The target was a TIGR04540 family protein from Bacillales, possibly a single domain of it, and the binder was a nanobody directed at a largely helical surface.

Target sequence: MQVKMFYRTQREVGIIINQIVDAYWDEEICEKGLINQITRLYTNNKDRIYKGNEFTTVLKQQCGKRRLEVVERIINMQQTKQSIHK

Starting nanobody: QVQLVESGGGLVQPGGSLRLSCAASGSISRVSLFGWYRQAPGKQRELVAHIFGRDYTEYADSVKGRFTISRDNAKNTVYLQMNSLKPEDTAVYYCNEAKGGFGGSFGGNAGGYGSWGQGTQVTVSS

Predicted complex (target, then binder):
């Protein structure tokens, strides 16, 4: 599955999150693929994913708790990795 | 909620090896993020290694090539194999499973660490 670098709307990003996470749950992509695609999506679309400290309301409604927990763990992992390099 | 128990720490000479174990009670999700952390006296707790899912791993630069994190899903256990130990590795080692909830979006803690074990002491000394 090809993930674009930038999306116009929060709904578009939510659809892509669902596709990536569902592909991982269906074993169509591996952990590395999941992490790489979510990280790329987050890095380039931060404002469509988070507002302040929370996921946007659109993402909460569209993706649901289980998928967004996966996304948060990946983002958390990347942020924790950066703190150990300081 | 998962409870974590670390074991395998001890006193070892420089250049020696230890294998730490982190036994989890309850089910481990396929999307679990586990980490080994360490804290020396007077220092902040620092990340040593992560394992996400089955086999995606990342390491702190200070331990790359010497430490290996792994998991055994049948035993609900995460391991840290520590080789070529140095006095600088002396610390209490903690196992952690990260929860979701960056900033509290779905009820996770703001710290992002979830469940912690009680720690196991590793001392590397002549």
């Amino acid at each position: 599955m090809q993930v674009k670098m930038f999306y116009r709307t929060q709904r578009e990003v939510g659809i892509i999150i669902n596709q990536i996470v569902d592909a991982y749950w269906d074993e169509e992509i591996c952990e590395k693929g999941l992490i790489n695609q979510i990280t790329r999506l987050y890095t380039n679309n931060k404002d469509r994913i988070y507002k302040g400290n929370e996921f946007t309301t659109v993402l909460k409604q569209q993706c649901g708790k289980r998928r967004l927990e996966v996304v948060e763990r990946i983002i958390n992992m990347q942020q924790t990795k950066q703190s150990i390099h300081k | 909620q998962v409870q974590l128990v670390e074991s395998g720490g001890g006193l070892v000479q420089p250049g020696g090896s230890l294998r730490l174990s982190c036994a989890a009670s309850g089910s481990i999700s396929r999307v679990s993020l586990f980490g080994w952390y360490r804290q020396a006296p007077g220092k902040q707790r620092e990340l040593v290694a992560h394992i996400f899912g089955r086999d995606y791993t990342e390491y702190a630069d200070s331990v790359k090539g010497r430490f290996t994190i792994s998991r055994d899903n049948a035993k609900n256990t995460v391991y840290l194999q520590m080789n070529s130990l140095k006095p600088e590795d002396t610390a209490v080692y903690y196992c952690n499973e990260a929860k979701g909830g960056f900033g509290g979006s779905f009820g996770g803690n703001a710290g992002g660490y979830g469940s912690w074990g009680q720690g196991t002491q590793v001392t590397v000394s002549s």

Residues are numbered sequentially along each chain, not by an antibody scheme. All structures and binding outcomes described here were computed rather than measured.

The site combined hydrophobic target residues, including Y24, L34, I35, V70, I74 and M77, with the charged E31, E72 and R73. The nanobody's CDR1 lay against target Y24, W25, V70 and M77, while CDR2 covered the patch around I35 and M77. Its glycine-rich CDR3 reached target E72 and the loop residues Y50 and F55. Each mutant was made from, and compared with, the best sequence so far, called the working design.

Under G100I/G104V, the interface was predicted to become weaker. These CDR3 glycines had only grazed the target, G100 at E72 and R73 and G104 at N53, yet the mutant could not be placed reliably. Lost contacts therefore explained little. Glycine allows backbone conformations that branched side chains disfavor, and the loop may have needed that freedom.

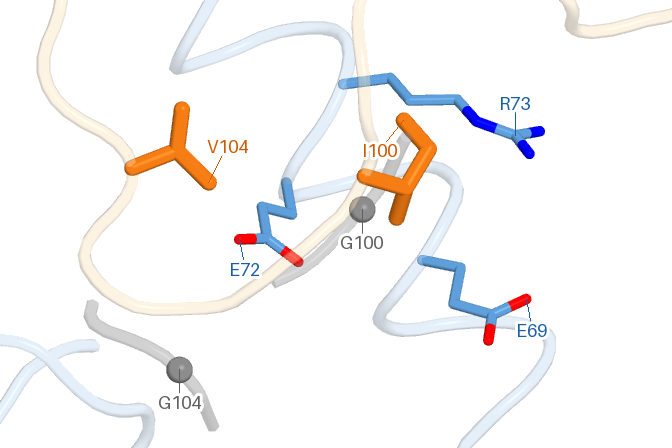
G100I/G104V is shown with old side chains in gray, new ones in orange, and target E69, E72 and R73 in blue. Here and below, any dashes link polar atoms that lie close in one sampled model; the text follows the consensus of the predictions, so the two can differ.

Once A98G/F102P/G103N was in the sequence, predicted affinity was essentially unchanged. Binder F102 had rested against target Y50 and Q79 and made a backbone hydrogen bond to E72, whereas proline kept no lasting contact. Positions 98 and 103 stayed at the margin of the interface. The phenylalanine thus appeared dispensable, but the starting sequence remained the working design.

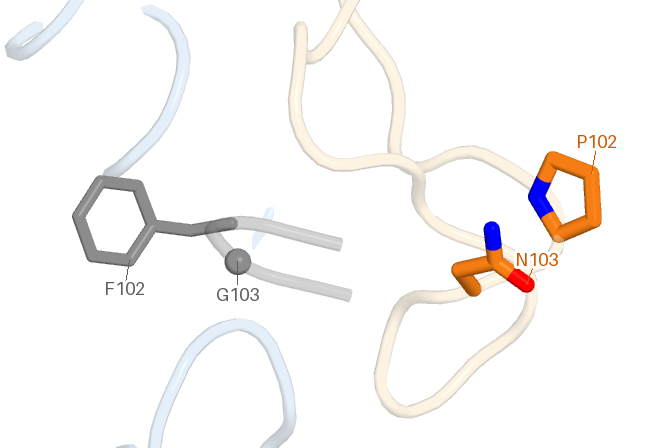
F102P/G103N is shown with the old binder overlaid on the new pose and no target residue near enough to draw.

Per the model, binding after L33Y/Y56F moved downward. Both binder residues had touched target M77, and Y56 had also lain against K32 and I35. No dependable arrangement emerged for the mutant. A tyrosine at 33 may have crowded the methionine, or the hydroxyl at 56 may have mattered, but the paired mutations could not distinguish these causes.

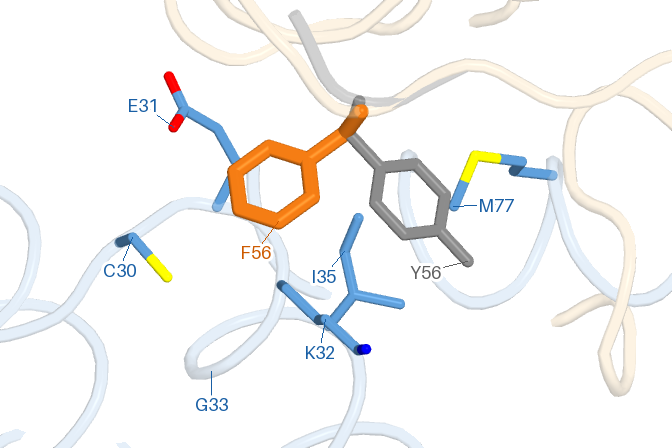
Y56F is overlaid on the earlier pose beside target E31, K32, I35 and M77.

E58Q/G103D was a predicted gain for binding. In CDR2, E58 had formed a salt bridge with target K81. Glutamine gave up the charge pair but still lay against K81, and it added packing with M77 and a hydrogen bond to Q78. Binder D103 found no steady partner, although CDR3 rearranged: F102 moved onto target K60 and G64, F106 left K65 and L68, and S105 lost its hydrogen bond to the F55 backbone. The glutamine offered the simpler explanation, but an indirect effect of D103 remained possible. Both mutations entered the working design.

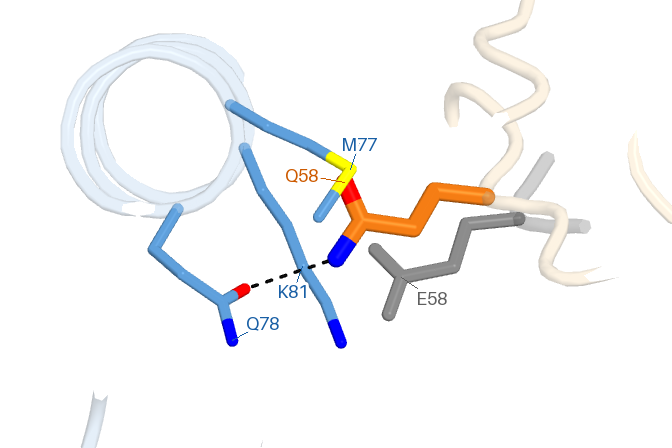
E58Q is shown with target M77, Q78 and K81.

With R30K/Y56F, the modelled interface became far weaker. Binder R30 had hydrogen-bonded to target Y24 and rested against Y24 and E27, while Y56 had covered K32, I35 and M77. The mutant had no well-defined binding mode. Both exchanges looked conservative, but lysine lacks arginine's flat array of hydrogen-bond donors, and phenylalanine lacks tyrosine's hydroxyl. Y56F had now appeared in two losses, which cast suspicion on it without isolating it.

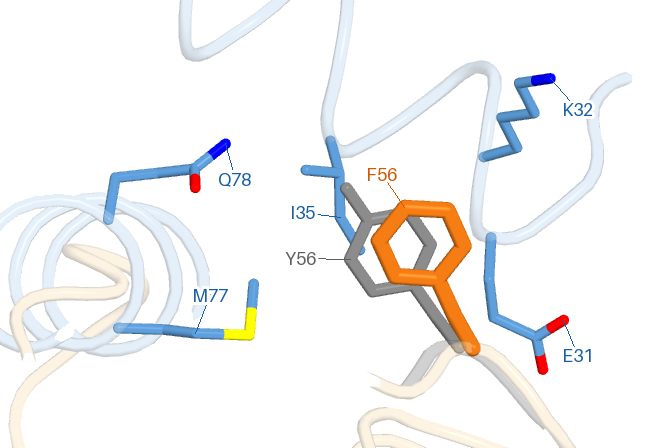
Y56F is superimposed on the earlier pose near target K32, I35, M77 and Q78.

Once R54Y/G101E/F106E was introduced, expected affinity was much lower, and the model could not settle on a complex. The mutations removed the salt bridge from binder R54 to target E31 and put a charge in place of F106, which had been nestled among target Y42, Y50, I75 and Q79. They also placed a glutamate at 101, where glycine had brushed target E72. Charge repulsion and lost hydrophobic packing were both plausible causes.

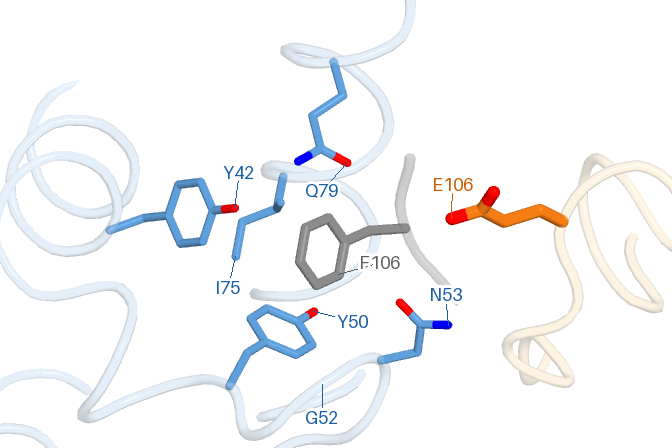
F106E is overlaid on the earlier pose among target Y42, Y50, I75 and Q79.

After V31I/R54K/F102R, computed binding moved sharply downward, with no trustworthy placement of the nanobody. Binder V31 had fitted against target Y24 and V70, where an extra methyl group may have lacked room. Lysine at 54 kept the charge that paired with target E31 but altered its reach. Arginine at 102 brought a positive charge to a position lying against target K60 and K65, which could explain why this replacement fared differently from the earlier, uncharged proline.

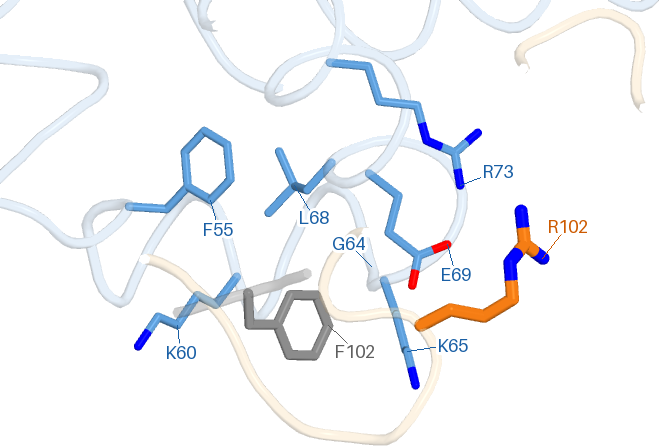
F102R is set on the earlier pose near target K60, G64, K65 and L68.

A98Y/F102P was a gain for predicted binding. Binder A98 had scarcely reached target R73, but tyrosine lay along E72, R73 and N76 and hydrogen-bonded to E72. Tyrosine suits such a polar helix face because its ring can cover the carbon segments of long side chains while its hydroxyl meets a carboxylate. P102 gave up the phenylalanine's contacts. Elsewhere, binder Y56 and K99 gained backbone hydrogen bonds to target E31 and R73, respectively, while F52 lost contact with target E31 and F106 with I75. Because F102P had earlier been part of a neutral mutant, Y98 was the likelier source of the gain, though it was never tested alone. Both mutations were carried forward.

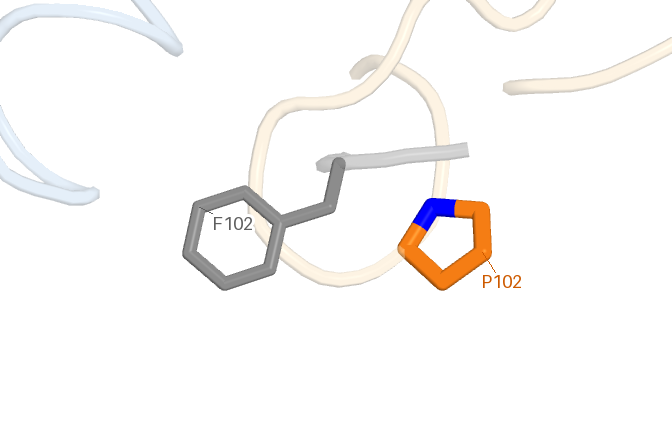
F102P is shown with the old binder laid onto the new pose, without any target residue in drawing range.

Under R30T/F52L/G108W, the interface was predicted to weaken greatly, and its geometry became uncertain. Binder F52 had occupied the hydrophobic patch formed by target L34, I35, I74 and M77, which the smaller leucine probably filled less well. Threonine was unlikely to reproduce the hydrogen bonds from R30 to the backbone of target Y24 and W25. Tryptophan also added considerable bulk where G108 had only skimmed target E72.

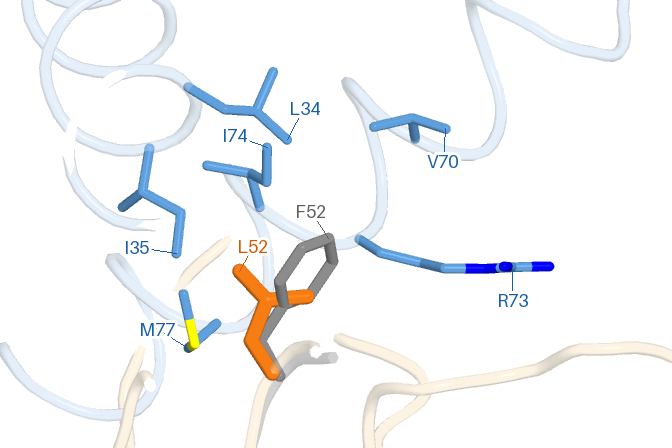
F52L is overlaid on the earlier pose against target L34, I35, I74 and M77.

With Y56I/G107A in the sequence, predicted affinity was far lower, and no convincing complex formed. Isoleucine kept position 56 hydrophobic but removed the flat ring that had spanned target K32, I35 and M77. Binder G107 had made no persistent contact, so any cost there presumably came through loop conformation. The result was consistent with a specific preference for tyrosine at 56.

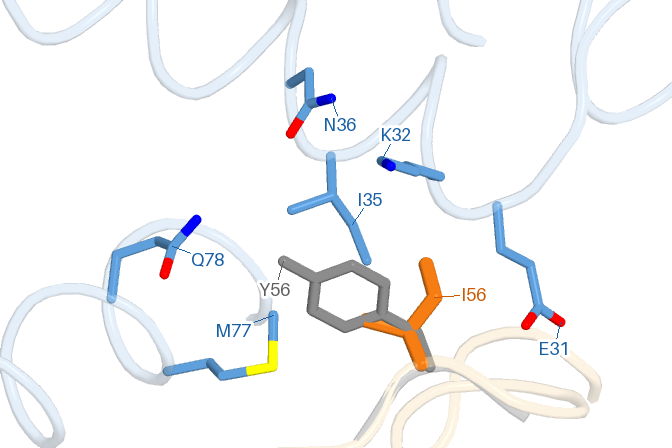
Y56I is superimposed on the earlier pose beside target E31, K32, I35 and M77.

Following L33K/G108K, modelled binding fell steeply, and the nanobody's position was unresolved. Binder L33 had sat against target R73 and M77, so lysine would have brought a positive charge between an arginine and a nonpolar side chain. A lysine at 108 might in principle have paired with nearby target E72, but no such benefit was evident.

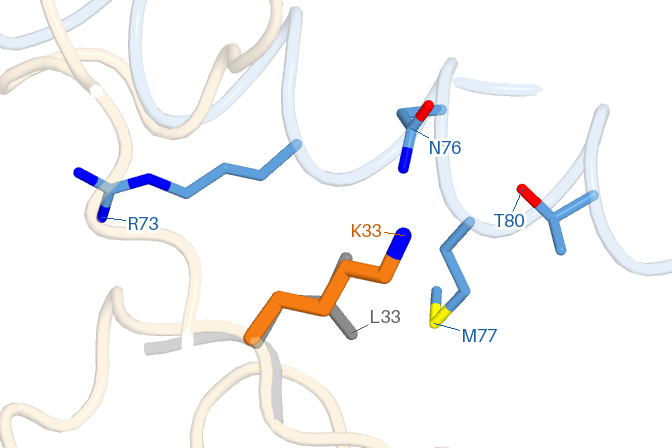
L33K is set on the earlier pose with target R73, N76, M77 and T80.

R30L/Y56K/Y98W was a large predicted loss for binding and left no reliable structure to inspect. Each CDR had a contact residue altered. Leucine at 30 had no side-chain donors for the backbone of target Y24 and W25, lysine at 56 put a like charge beside target K32, and tryptophan at 98 lacked the hydroxyl suited to target E72. The loss could not be apportioned among them.

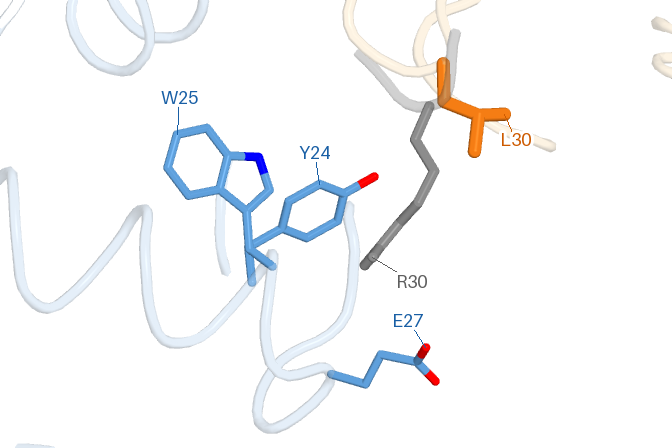
R30L is overlaid on the earlier pose next to target Y24, W25 and E27.

Under H50M/G100R/F106T, the computed interface became much weaker, and the nanobody adopted a different pose. Binder H50 had contacted target M77 and T80, whereas methionine touched R73. R100, replacing a glycine near target E72, formed salt bridges with D22 and D26 and leaned on W25. Position 106 left target E72 and hydrogen-bonded to C63, K65, R66 and R67. Attractive as these polar contacts looked, they apparently did not compensate for disturbing the earlier fit.

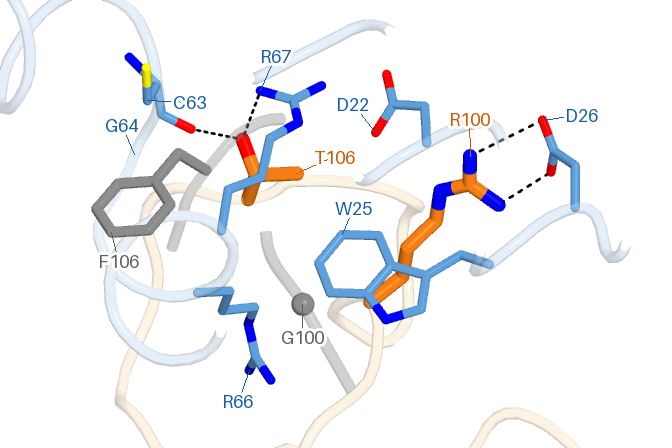
F106T and G100R are shown with the old binder laid onto the new pose, near target D22, W25, D26, C63, R66 and R67.

Once F52T/G101A was present, affinity was expected to be far lower, and no clear docking emerged. Small, polar threonine could hardly replace a phenyl ring against target L34, I35, I74 and M77. Alanine at 101 may also have restricted CDR3 near target E72. Both mutants that shrank F52 had fared very poorly, suggesting that this patch needed a large nonpolar side chain.

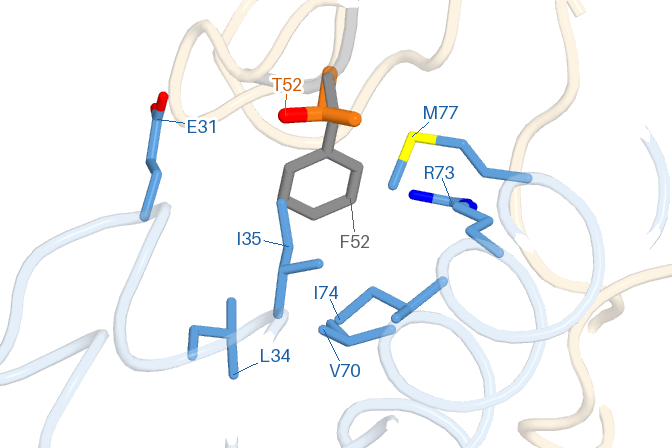
F52T is superimposed on the earlier pose among target L34, I35, I74 and M77.

According to the model, binding after L33E/Y59E dropped far below that of the working design, with no credible pose. Binder Y59 had made only glancing contact with target K81, while L33 had packed against R73 and M77. Glutamate might have seemed a good partner for the arginine, but mutants carrying either charge or a tyrosine at 33 had all lost ground. A compact hydrophobic contact with M77 probably mattered more than charge pairing.

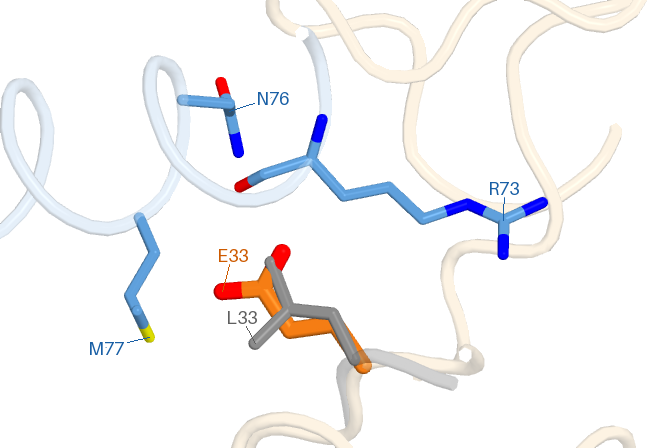
L33E is overlaid on the earlier pose beside target R73, N76 and M77.

D55S/K99R/F106Y was a predicted gain for binding. Binder D55 had held a negative charge close to target E31. Serine removed that repulsion, kept the backbone hydrogen bond and added a side-chain hydrogen bond to the same glutamate. R99 preserved the backbone bond to target R73, while Y106 traded packing on E72 for light contact with Y50, N53 and E72. Binder Y37, Y113 and W116 replaced L47 against target I84, and binder H50 and Q58 lost contact with target T80 and K81, respectively. Relief of repulsion was the most direct explanation, although the mutations were not separated. All three were kept.

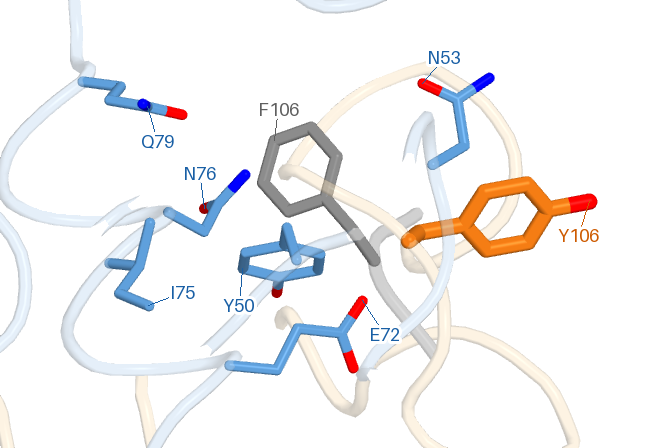
F106Y is shown with target Y50, N53, E72, I75, N76 and Q79.

The best design overall therefore carried D55S/E58Q/A98Y/K99R/F102P/G103D/F106Y. It was predicted to bind far better than the starting nanobody, with moderate confidence in the modelled interface.

Final nanobody: QVQLVESGGGLVQPGGSLRLSCAASGSISRVSLFGWYRQAPGKQRELVAHIFGRSYTQYADSVKGRFTISRDNAKNTVYLQMNSLKPEDTAVYYCNEYRGGPDGSYGGNAGGYGSWGQGTQVTVSS

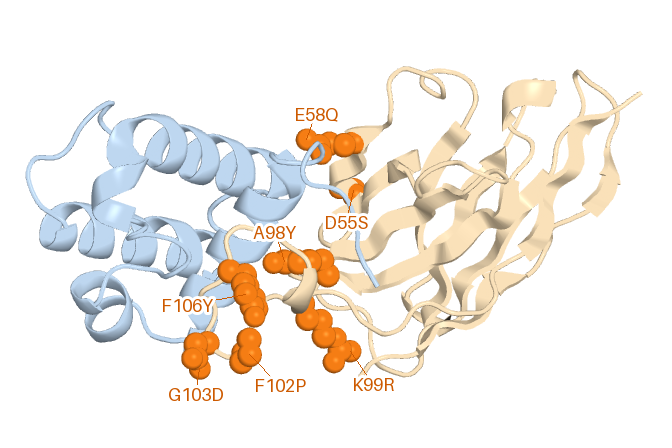
The whole final complex is shown with the target in pale blue, the binder in pale orange and side chains that differ from the start as orange spheres.

Because mutations always came in groups, the preferences of single positions remained inferences. The predictions favored a binder that covered the target's hydrophobic helices with aromatic F52 and Y56 around I35 and M77, supported by H50 and L33 on M77 and by V31 against Y24 and V70. Around this core they favored hydrogen-bonding side chains: binder R30 at the backbone of target Y24, and neutral S55, Q58 and Y98 at target E31, Q78 and E72, respectively. Backbone hydrogen bonds from binder residues 54 to 56 to target E31, and from 31 and 99 to target R73, completed the fit.

Binder positions 102 and 103 tolerated change and needed no steady contact. The predictions argued against charge or extra bulk at 33, smaller residues at 52, replacement of R30, R54 or Y56, and like charges facing target E31, K32 or E72. They also favored leaving the CDR3 glycines at 100, 101, 104, 107 and 108 in place, even where these made little contact with the target.